# Reading an antibody interface on a DUF306 protein, replacement by replacement

The target is a DUF306 domain-containing protein from Rhodobacterales, and the sequence used here may be just one domain of it.

Target sequence: MIRAAALTLLASIPACQADETVARYGAADRLWELQTLNGSALPGPTTLEFQPGGPVSGQAPCNSFSATNTVPYPWFQLSPILATRTACADLDAETAYLDALARMTQSEVREGTLFLRNDDGDEMVFTTSD

The binder is an antibody Fv, starting from these heavy and light chains: VH: EVQLVESGGGLIQPGGSLRLSCSASEFTLSDYAMTWVRQAPGKGLEWVSIIFPSGRTNYADSVKGRFSISRDDSRNTLYLQMNSLRAEDTAVYYCARHSRGEFGFRRITAMDIWGQGTMVTVSS VL: QSALTQPPSASGSPGQSVTISCTGTRSDVGNLNSVSWYQQHPGKAPKLIISEDSKRPSGVPARFSGSKSGNRASLTVSGLQTEDEADYYCSSFNGFLSRAVFGTGTKVTVL

Modelled complex:
């Protein structure tokens, strides 16, 4: 009689796989669309997506971008944002969008709405249809 | 009492420099967004500059590159450094505090506390 | 440059109502959002009377009310009193540009 049970136990215990980020608290697997930045709408595409474990990406008015957020929910902190380098008519709005994202320090997910905020009183409101 | 008191106004020639001060009492200035607003004689209110709790700043286009807003947290005092002054900068200068929300949510809202103003006259 | 448009003057007799409009004067990436109203008597600093479109700070008489619909805000003074004679300014914070803007101002005269 072979004791295969001891070998299968070695394959079954992964160490900590995911952080306690906003991705695990309702943000992952959704396309978030910016509704307002400090109460104002922005032109062009302004999206945000989260993957478990910290990857963050999206579309700004001119460029796509990526970053990482590994701080636990309800906190938020992006690594330096990497973006493609296309200039377009909405570059000022893109700058405002990406600069605002880089300044956010808190997150809240509530019923298909994502709020990003900071202590300066900035707020970004995103929604998803998913 | 929660209070703002401006000082440092006066008469200056075009091209000169002047620094305005705004002392805050009974609140911590660095916890709030703070703004300078000016009013030329017989004219309306004009927003000039803002400083946020983080130290981030912004300026009206008419003063950008010439004016600098700052604060000294140890003295609980806001400053406006005005360089390359022009006749059109003649105004009463007010400092004002933006109200803030509860913990967990902060939104930039109205200017709820104002100083009495300090007069700046730019004339030959 | 960018200012919110207000009528230059308005008047009423004591006990009447006066309404002052405030509309955006420029097409920006932002809209008229959180609107505040300020009262200014001659030689005095502005005083906040309405915040967040319709909220009255403590100590402001109930005869002052604010509203907003679309890109237009309004301040109404009902039951006008002689002390209400002053200049009135609306203001909005442009969230995209992180800057405030004031209205052109309205002088209210009590007849």
């Amino acid at each position: 009689m072979i004791r295969a049970a001891a070998l299968t136990l070695l394959a079954s215990i992964p160490a900590c796989q995911a952080d306690e980020t906003v991705a695990r608290y309702g943000a992952a697997d959704r396309l978030w669309e910016l509704q307002t930045l400090n109460g104002s709408a922005l032109p062009g595409p302004t999206t945000l997506e989260f993957q478990p474990g910290g990857p963050v990406s999206g579309q700004a008015p001119c460029n796509s971008f990526s970053a990482t957020n590994t701080v636990p929910y309800p906190w938020f902190q992006l690594s330096p944002i990497l973006a493609t380098r296309t200039a377009c008519a909405d570059l000022d709005a893109e700058t405002a969008y990406l600069d605002a994202l880089a300044r956010m320090t808190q997150s809240e997910v509530r019923e298909g709405t994502l709020f990003l905020r900071n202590d300066d009183g900035d707020e970004m409101v995103f929604t998803t249809s998913d | 009492e929660v209070q703002l008191v401006e000082s440092g106004g006066g008469l200056i020639q075009p091209g000169g420099s002047l620094r305005l001060s705004c002392s805050a009492s009974e609140f911590t200035l660095s916890d709030y967004a703070m703004t300078w607003v000016r009013q030329a004689p017989g004219k309306g209110l004009e927003w000039v500059s803002i400083i946020f709790p983080s130290g981030r700043t912004n300026y009206a286009d008419s003063v950008k590159g010439r004016f600098s807003i700052s604060r000294d947290d140890s003295r609980n005092t806001l400053y406006l450094q005005m360089n390359s002054l022009r006749a059109e900068d003649t105004a009463v200068y007010y400092c004002a505090r933006h109200s803030r929300g509860e913990f967990g949510f902060r939104r930039i809202t109205a200017m709820d506390i104002w100083g009495q103003g300090t007069m700046v006259t730019v004339s030959s | 440059q960018s200012a919110l448009t207000q009528p230059p003057s308005a008047s009423g007799s004591p006990g009447q109502s006066v309404t002052i409009s405030c509309t955006g004067t420029r097409s920006d990436v932002g809209n008229l959002n959180s609107v505040s109203w300020y009262q200014q008597h001659p030689g005095k600093a502005p005083k906040l009377i309405i915040s967040e479109d319709s909220k009255r700070p403590s100590g402001v008489p109930a005869r002052f009310s604010g509203s907003k619909s679309g890109n237009r805000a309004s301040l109404t003074v009902s039951g006008l009193q002689t002390e209400d004679e002053a200049d009135y300014y609306c203001s909005s914070f442009n969230g995209f540009l992180s800057r405030a803007v004031f209205g052109t101002g309205t002088k209210v005269t009590v007849l």

The site centers on the target's acidic turn at Asp119 and Asp120, with its flanking strands from Arg117 to Glu123. Nearby lie a loop running through Asn38 and Ser40, and helical residues including Ala96 and Arg103.

Binder residues carry the prefix H: or L:, target residues carry none, and numbering is sequential along each chain. Each candidate is made from the incumbent, the best design so far, and compared with it. All structures and binding outcomes here are computed, not measured.

## 1. L:F96M

L:Phe96, in CDR-L3, rests against Leu42, Asp92, Ala93 and Ala96. Following L:F96M, predicted binding is enhanced, and this candidate becomes the incumbent.

The methionine keeps Leu42 but trades the other partners for Leu37 and Ser40. L:Leu32 now meets Gly39, and the backbone hydrogen bond from L:Gly95 moves from Ser40 to Asn38. A flexible hydrophobic side chain may let the light chain settle against this loop better than a rigid ring does.

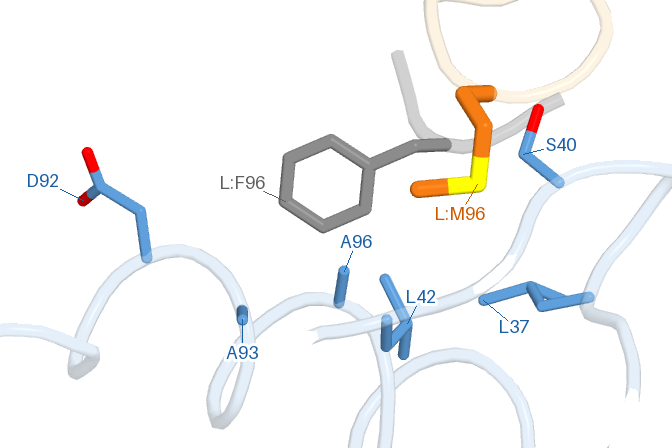
L:F96M near Leu37, Ser40, Leu42 and Ala96, with the old side chain in gray, the new one in orange and target residues in blue. The close-ups each come from a single predicted structure, whose polar contacts are dashed; the description keeps to bonds found in a majority of the models.

## 2. H:P53R

H:Pro53, in CDR-H2, lies against Asp120. Basically, H:P53R pushes predicted binding downward, so the incumbent stays.

The arginine only grazes Asp119 and Asp120 and forms no salt bridge. An opposite charge probably offers little unless it is positioned to pair, and the proline's compact packing is gone.

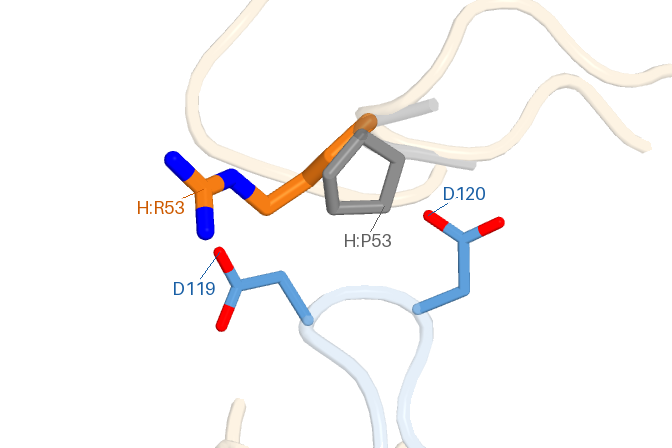
H:P53R beside Asp119 and Asp120.

## 3. H:F105W and H:R106S

In CDR-H3, H:Phe105 packs against Arg117 and Glu123, while H:Arg106 just brushes Gly121. Note on this pair: computed binding goes up, and both replacements are carried forward.

The tryptophan extends the packing to Gly121 and Asp122 and hydrogen-bonds to the Asp122 backbone. The serine remains as peripheral as the arginine was. A broader ring with an NH donor plausibly suits this strand, but neither replacement is tested alone, so the gain belongs to the pair.

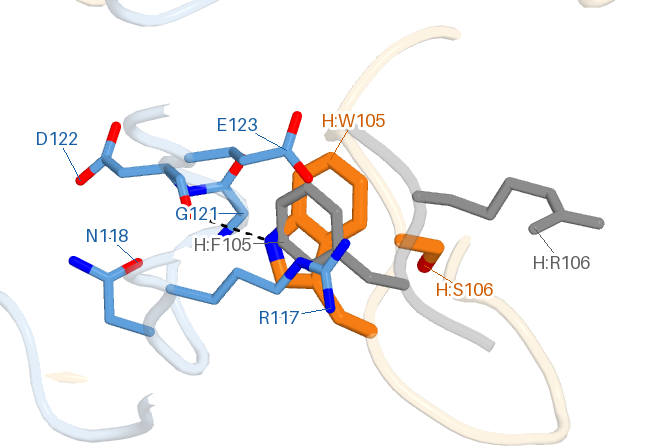
H:F105W and H:R106S with Arg117, Gly121, Asp122 and Glu123.

## 4. H:S54Y and H:W105Y

H:Ser54 hydrogen-bonds to Asp120 through both backbone and side chain. H:Trp105 covers Arg117 and Gly121 to Glu123, bonding to the Asp122 backbone. Following these replacements, predicted binding is sharply reduced, and the candidate is dropped.

The complex has no reliable modelled arrangement, so new contacts cannot be read. Tyrosine may be too bulky for the serine's place, or a poor stand-in for tryptophan, or both.

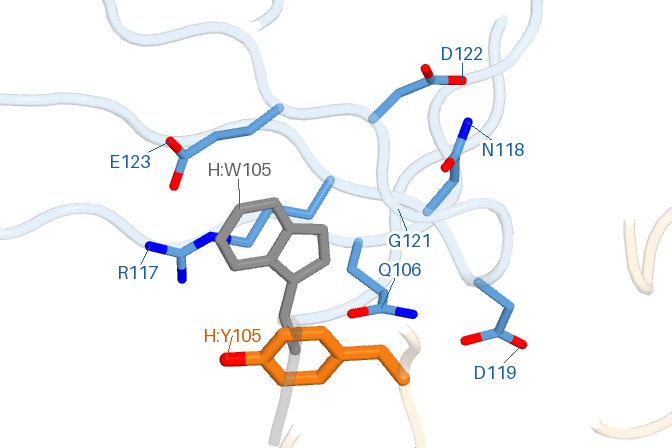
H:W105Y, laid onto the earlier design's pose, near Arg117, Gly121, Asp122 and Glu123.

## 5. H:W105Y and H:S106V

Here H:Trp105, spread along the strands beside the turn, changes together with H:Ser106, which scarcely reaches Gly121. Basically, the pair pushes predicted binding steeply downward, and the incumbent holds.

The valine packs against Gly121, but the tyrosine retains only Arg117 and loses the bond to the Asp122 backbone. H:W105Y is common to this candidate and the previous one, which suggests that the tryptophan matters, though neither isolates it.

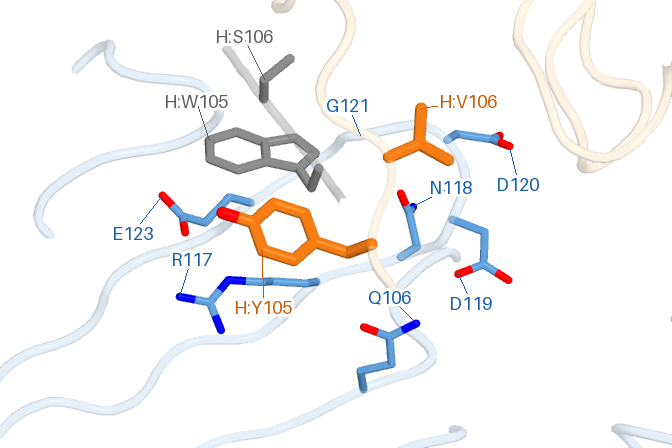
H:W105Y and H:S106V near Arg117, Gly121 and Glu123.

## 6. L:G95R

L:Gly95, in CDR-L3, hydrogen-bonds to Asn38 through its backbone. Note on L:G95R: modelled binding goes down a long way, and the replacement is not kept.

The arginine preserves that bond and adds packing and side-chain hydrogen bonding to Asn38. However, H:Trp105 loses its bond to the Asp122 backbone. The long, charged side chain may gain local contacts at the cost of disturbing the heavy chain's fit.

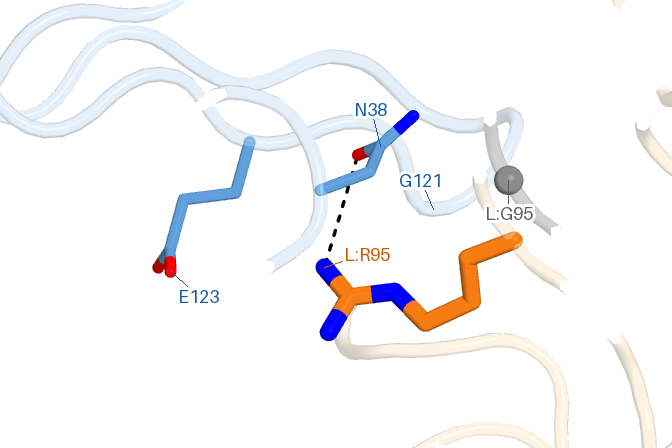
L:G95R with Asn38, Gly121 and Glu123.

## 7. H:I108W

H:Ile108, in CDR-H3, sits against Asp120. Following H:I108W, predicted binding is greatly reduced, leaving the incumbent in place.

No dependable pose emerges. Since CDR-H2 also closes around Asp120, there may simply be no room for so large a ring.

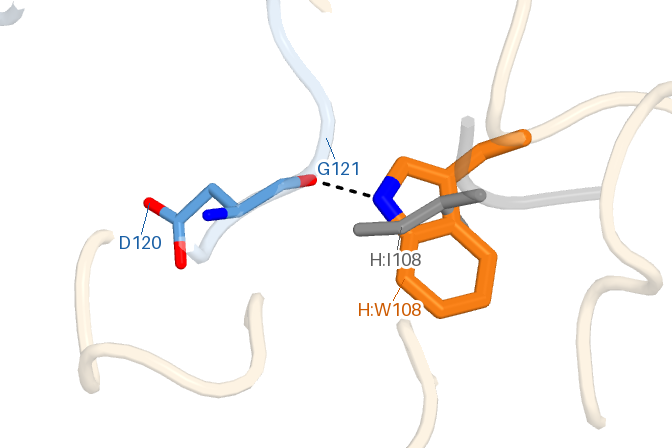
H:I108W near Asp120 and Gly121.

## 8. H:F52H

H:Phe52, in CDR-H2, also packs against Asp120. Basically, H:F52H pushes computed binding far downward, and it is set aside.

Again the binder cannot be placed with confidence, so contacts offer no explanation. Histidine's smaller, more polar ring may fail to supply the packing of a six-membered aromatic ring.

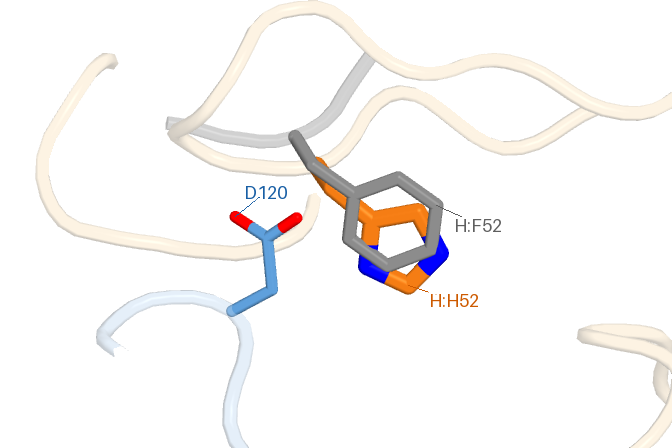
H:F52H beside Asp120.

## 9. L:N31D

L:Asn31, in CDR-L1, forms a hydrogen bond with Ser40. Note on L:N31D: predicted binding stays roughly put, so the incumbent is retained.

The aspartate makes no lasting contact with the target, while neighboring L:Leu32 picks up packing against Ser40. The lost bond is either worth little or offset by that packing.

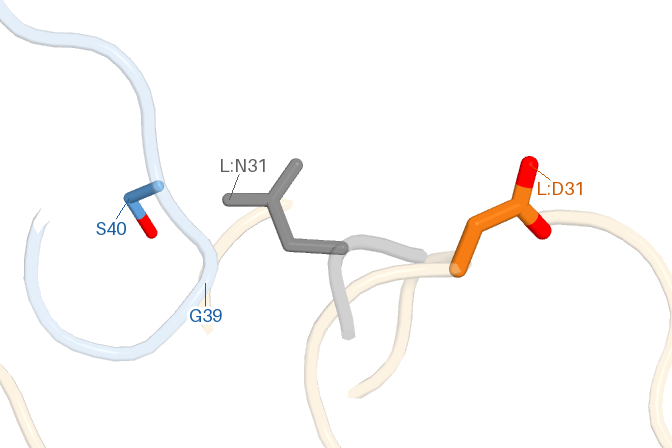
L:N31D near Gly39 and Ser40.

## 10. H:R107L

H:Arg107, in CDR-H3, makes only glancing contact with Gly121 and Glu123. Following H:R107L, modelled binding is heavily reduced, and the candidate goes no further.

The leucine packs against Asn38, and L:Met96 gains contacts with Leu42, Asp92 and Ala93. Meanwhile, H:Trp105 loses Gly121 and its bond to the Asp122 backbone, and H:Ile108 leaves Asp120. The arginine may help hold CDR-H3 against this acidic stretch, a larger role than its light contacts suggest.

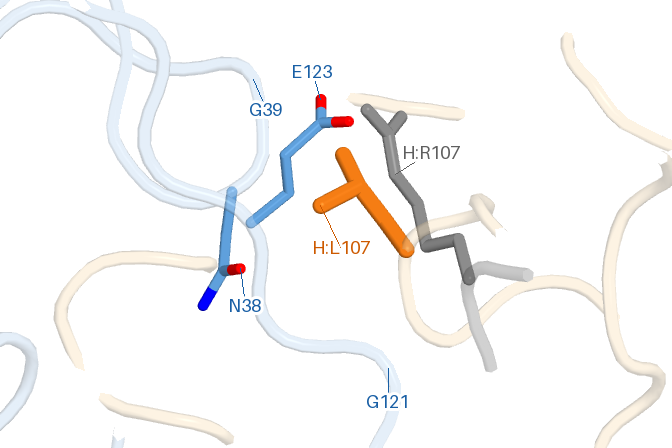
H:R107L with Asn38, Gly121 and Glu123.

## 11. L:G95Q

This candidate returns to L:Gly95, whose contact is the backbone hydrogen bond to Asn38. Basically, L:G95Q pushes predicted binding upward, giving a new incumbent.

The glutamine packs against Asn38 and Gly121 and hydrogen-bonds to Asp122 and the Asp120 backbone. The original bond to Asn38 goes, as does the contact between L:Met96 and Ser40, while H:Pro53 gains Asp119. Shorter than arginine and neutral, glutamine seems able to bridge the loop and the turn without unsettling H:Trp105.

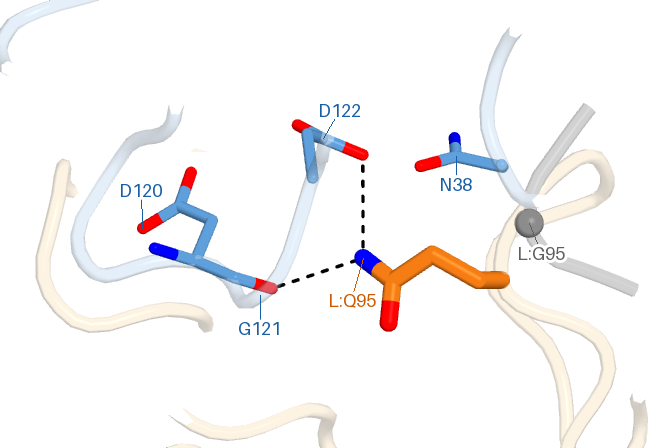
L:G95Q with Asn38, Asp120, Gly121 and Asp122.

## 12. H:P53N

H:Pro53 now rests against both Asp119 and Asp120. Note on H:P53N: computed binding goes down, and the proline stays.

Like arginine before it, asparagine only skims these aspartates. The position seems to call for close nonpolar packing, despite the charge on its partners.

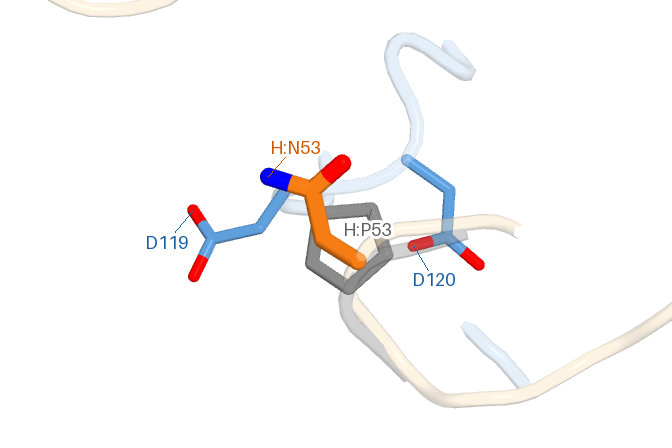
H:P53N beside Asp119 and Asp120.

## 13. H:P53V and L:L32K

H:Pro53 packs against Asp119 and Asp120, and L:Leu32, in CDR-L1, against Gly39. Following these replacements, predicted binding is essentially unaltered, and neither is adopted.

The valine packs against Asp119 and hydrogen-bonds to Asp120 through its backbone, which proline cannot do as a donor. The lysine finds no consistent partner. This fits a preference for compact nonpolar residues at H:53, although the two replacements could have opposing effects that cancel.

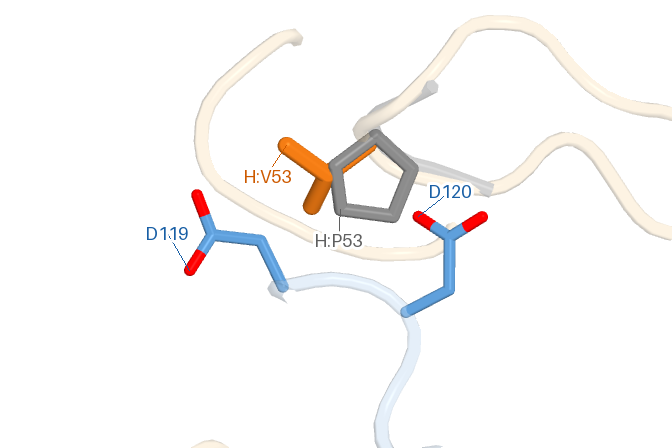
H:P53V beside Asp119 and Asp120.

## 14. H:F52Y

H:Phe52 still presses its ring against Asp120. Basically, H:F52Y pushes predicted binding neither way to any clear degree, so the incumbent stands.

The tyrosine packs against Asp120 as well, with no new hydrogen bond to the target. Alongside the histidine result, this suggests that the six-membered ring is what counts.

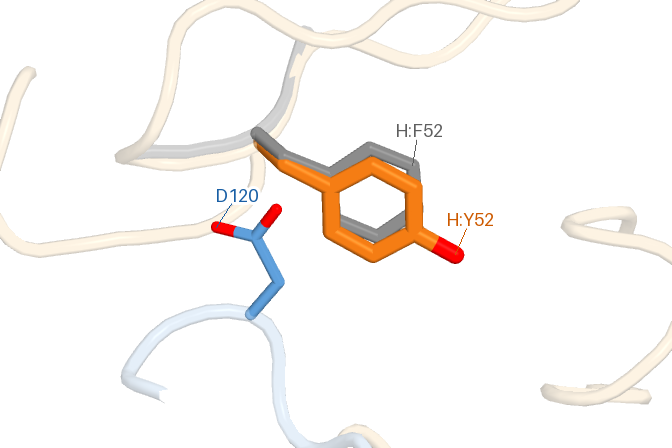
H:F52Y beside Asp120.

## The resulting design and what the target asks of it

The best design is candidate 11, which carries H:F105W, H:R106S, L:G95Q and L:F96M. It is predicted to bind far better than the starting antibody, and its interface is modelled with confidence.

Final sequences: VH: EVQLVESGGGLIQPGGSLRLSCSASEFTLSDYAMTWVRQAPGKGLEWVSIIFPSGRTNYADSVKGRFSISRDDSRNTLYLQMNSLRAEDTAVYYCARHSRGEFGWSRITAMDIWGQGTMVTVSS VL: QSALTQPPSASGSPGQSVTISCTGTRSDVGNLNSVSWYQQHPGKAPKLIISEDSKRPSGVPARFSGSKSGNRASLTVSGLQTEDEADYYCSSFNQMLSRAVFGTGTKVTVL

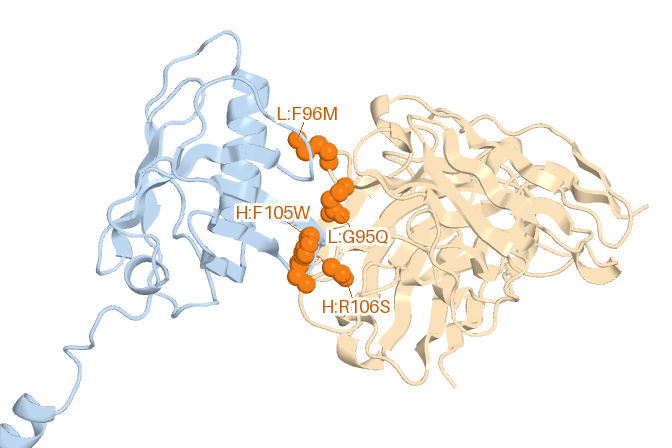
The whole final complex, with the target in pale blue, the binder in pale orange and side chains that differ from the start as orange spheres.

The predictions favor a binder that closely surrounds Asp120. That means phenylalanine or tyrosine at H:52, a compact nonpolar residue such as proline at H:53, and the moderate bulk of isoleucine at H:108. H:Ser54 supplies hydrogen bonds, though it is never varied alone. H:Arg56, never varied, forms salt bridges with Asp120 and Asp122 despite lying near the like-charged Arg103.

Along the neighboring strands, the favored designs have tryptophan at H:105, paired with serine at H:106. In the final model, the tryptophan spans Arg117 and Gly121 to Glu123 and hydrogen-bonds to the backbones of Asn118 and Asp122, while H:Arg107 forms a salt bridge with Glu123. On the light chain, the predictions favor a neutral amide at L:95, linking Asn38 to the turn, and flexible methionine at L:96, against Leu37. The CDR-L1 positions tried appear more forgiving.

They disfavor histidine at H:52, arginine or asparagine at H:53, leucine at H:107, tryptophan at H:108, arginine at L:95, and both pairings that put tyrosine at H:105. Acidic as the site is, the predictions favor fit and well-placed hydrogen bonds over extra positive charge, and new contacts that leave the heavy chain's hold on Asp120 to Glu123 intact.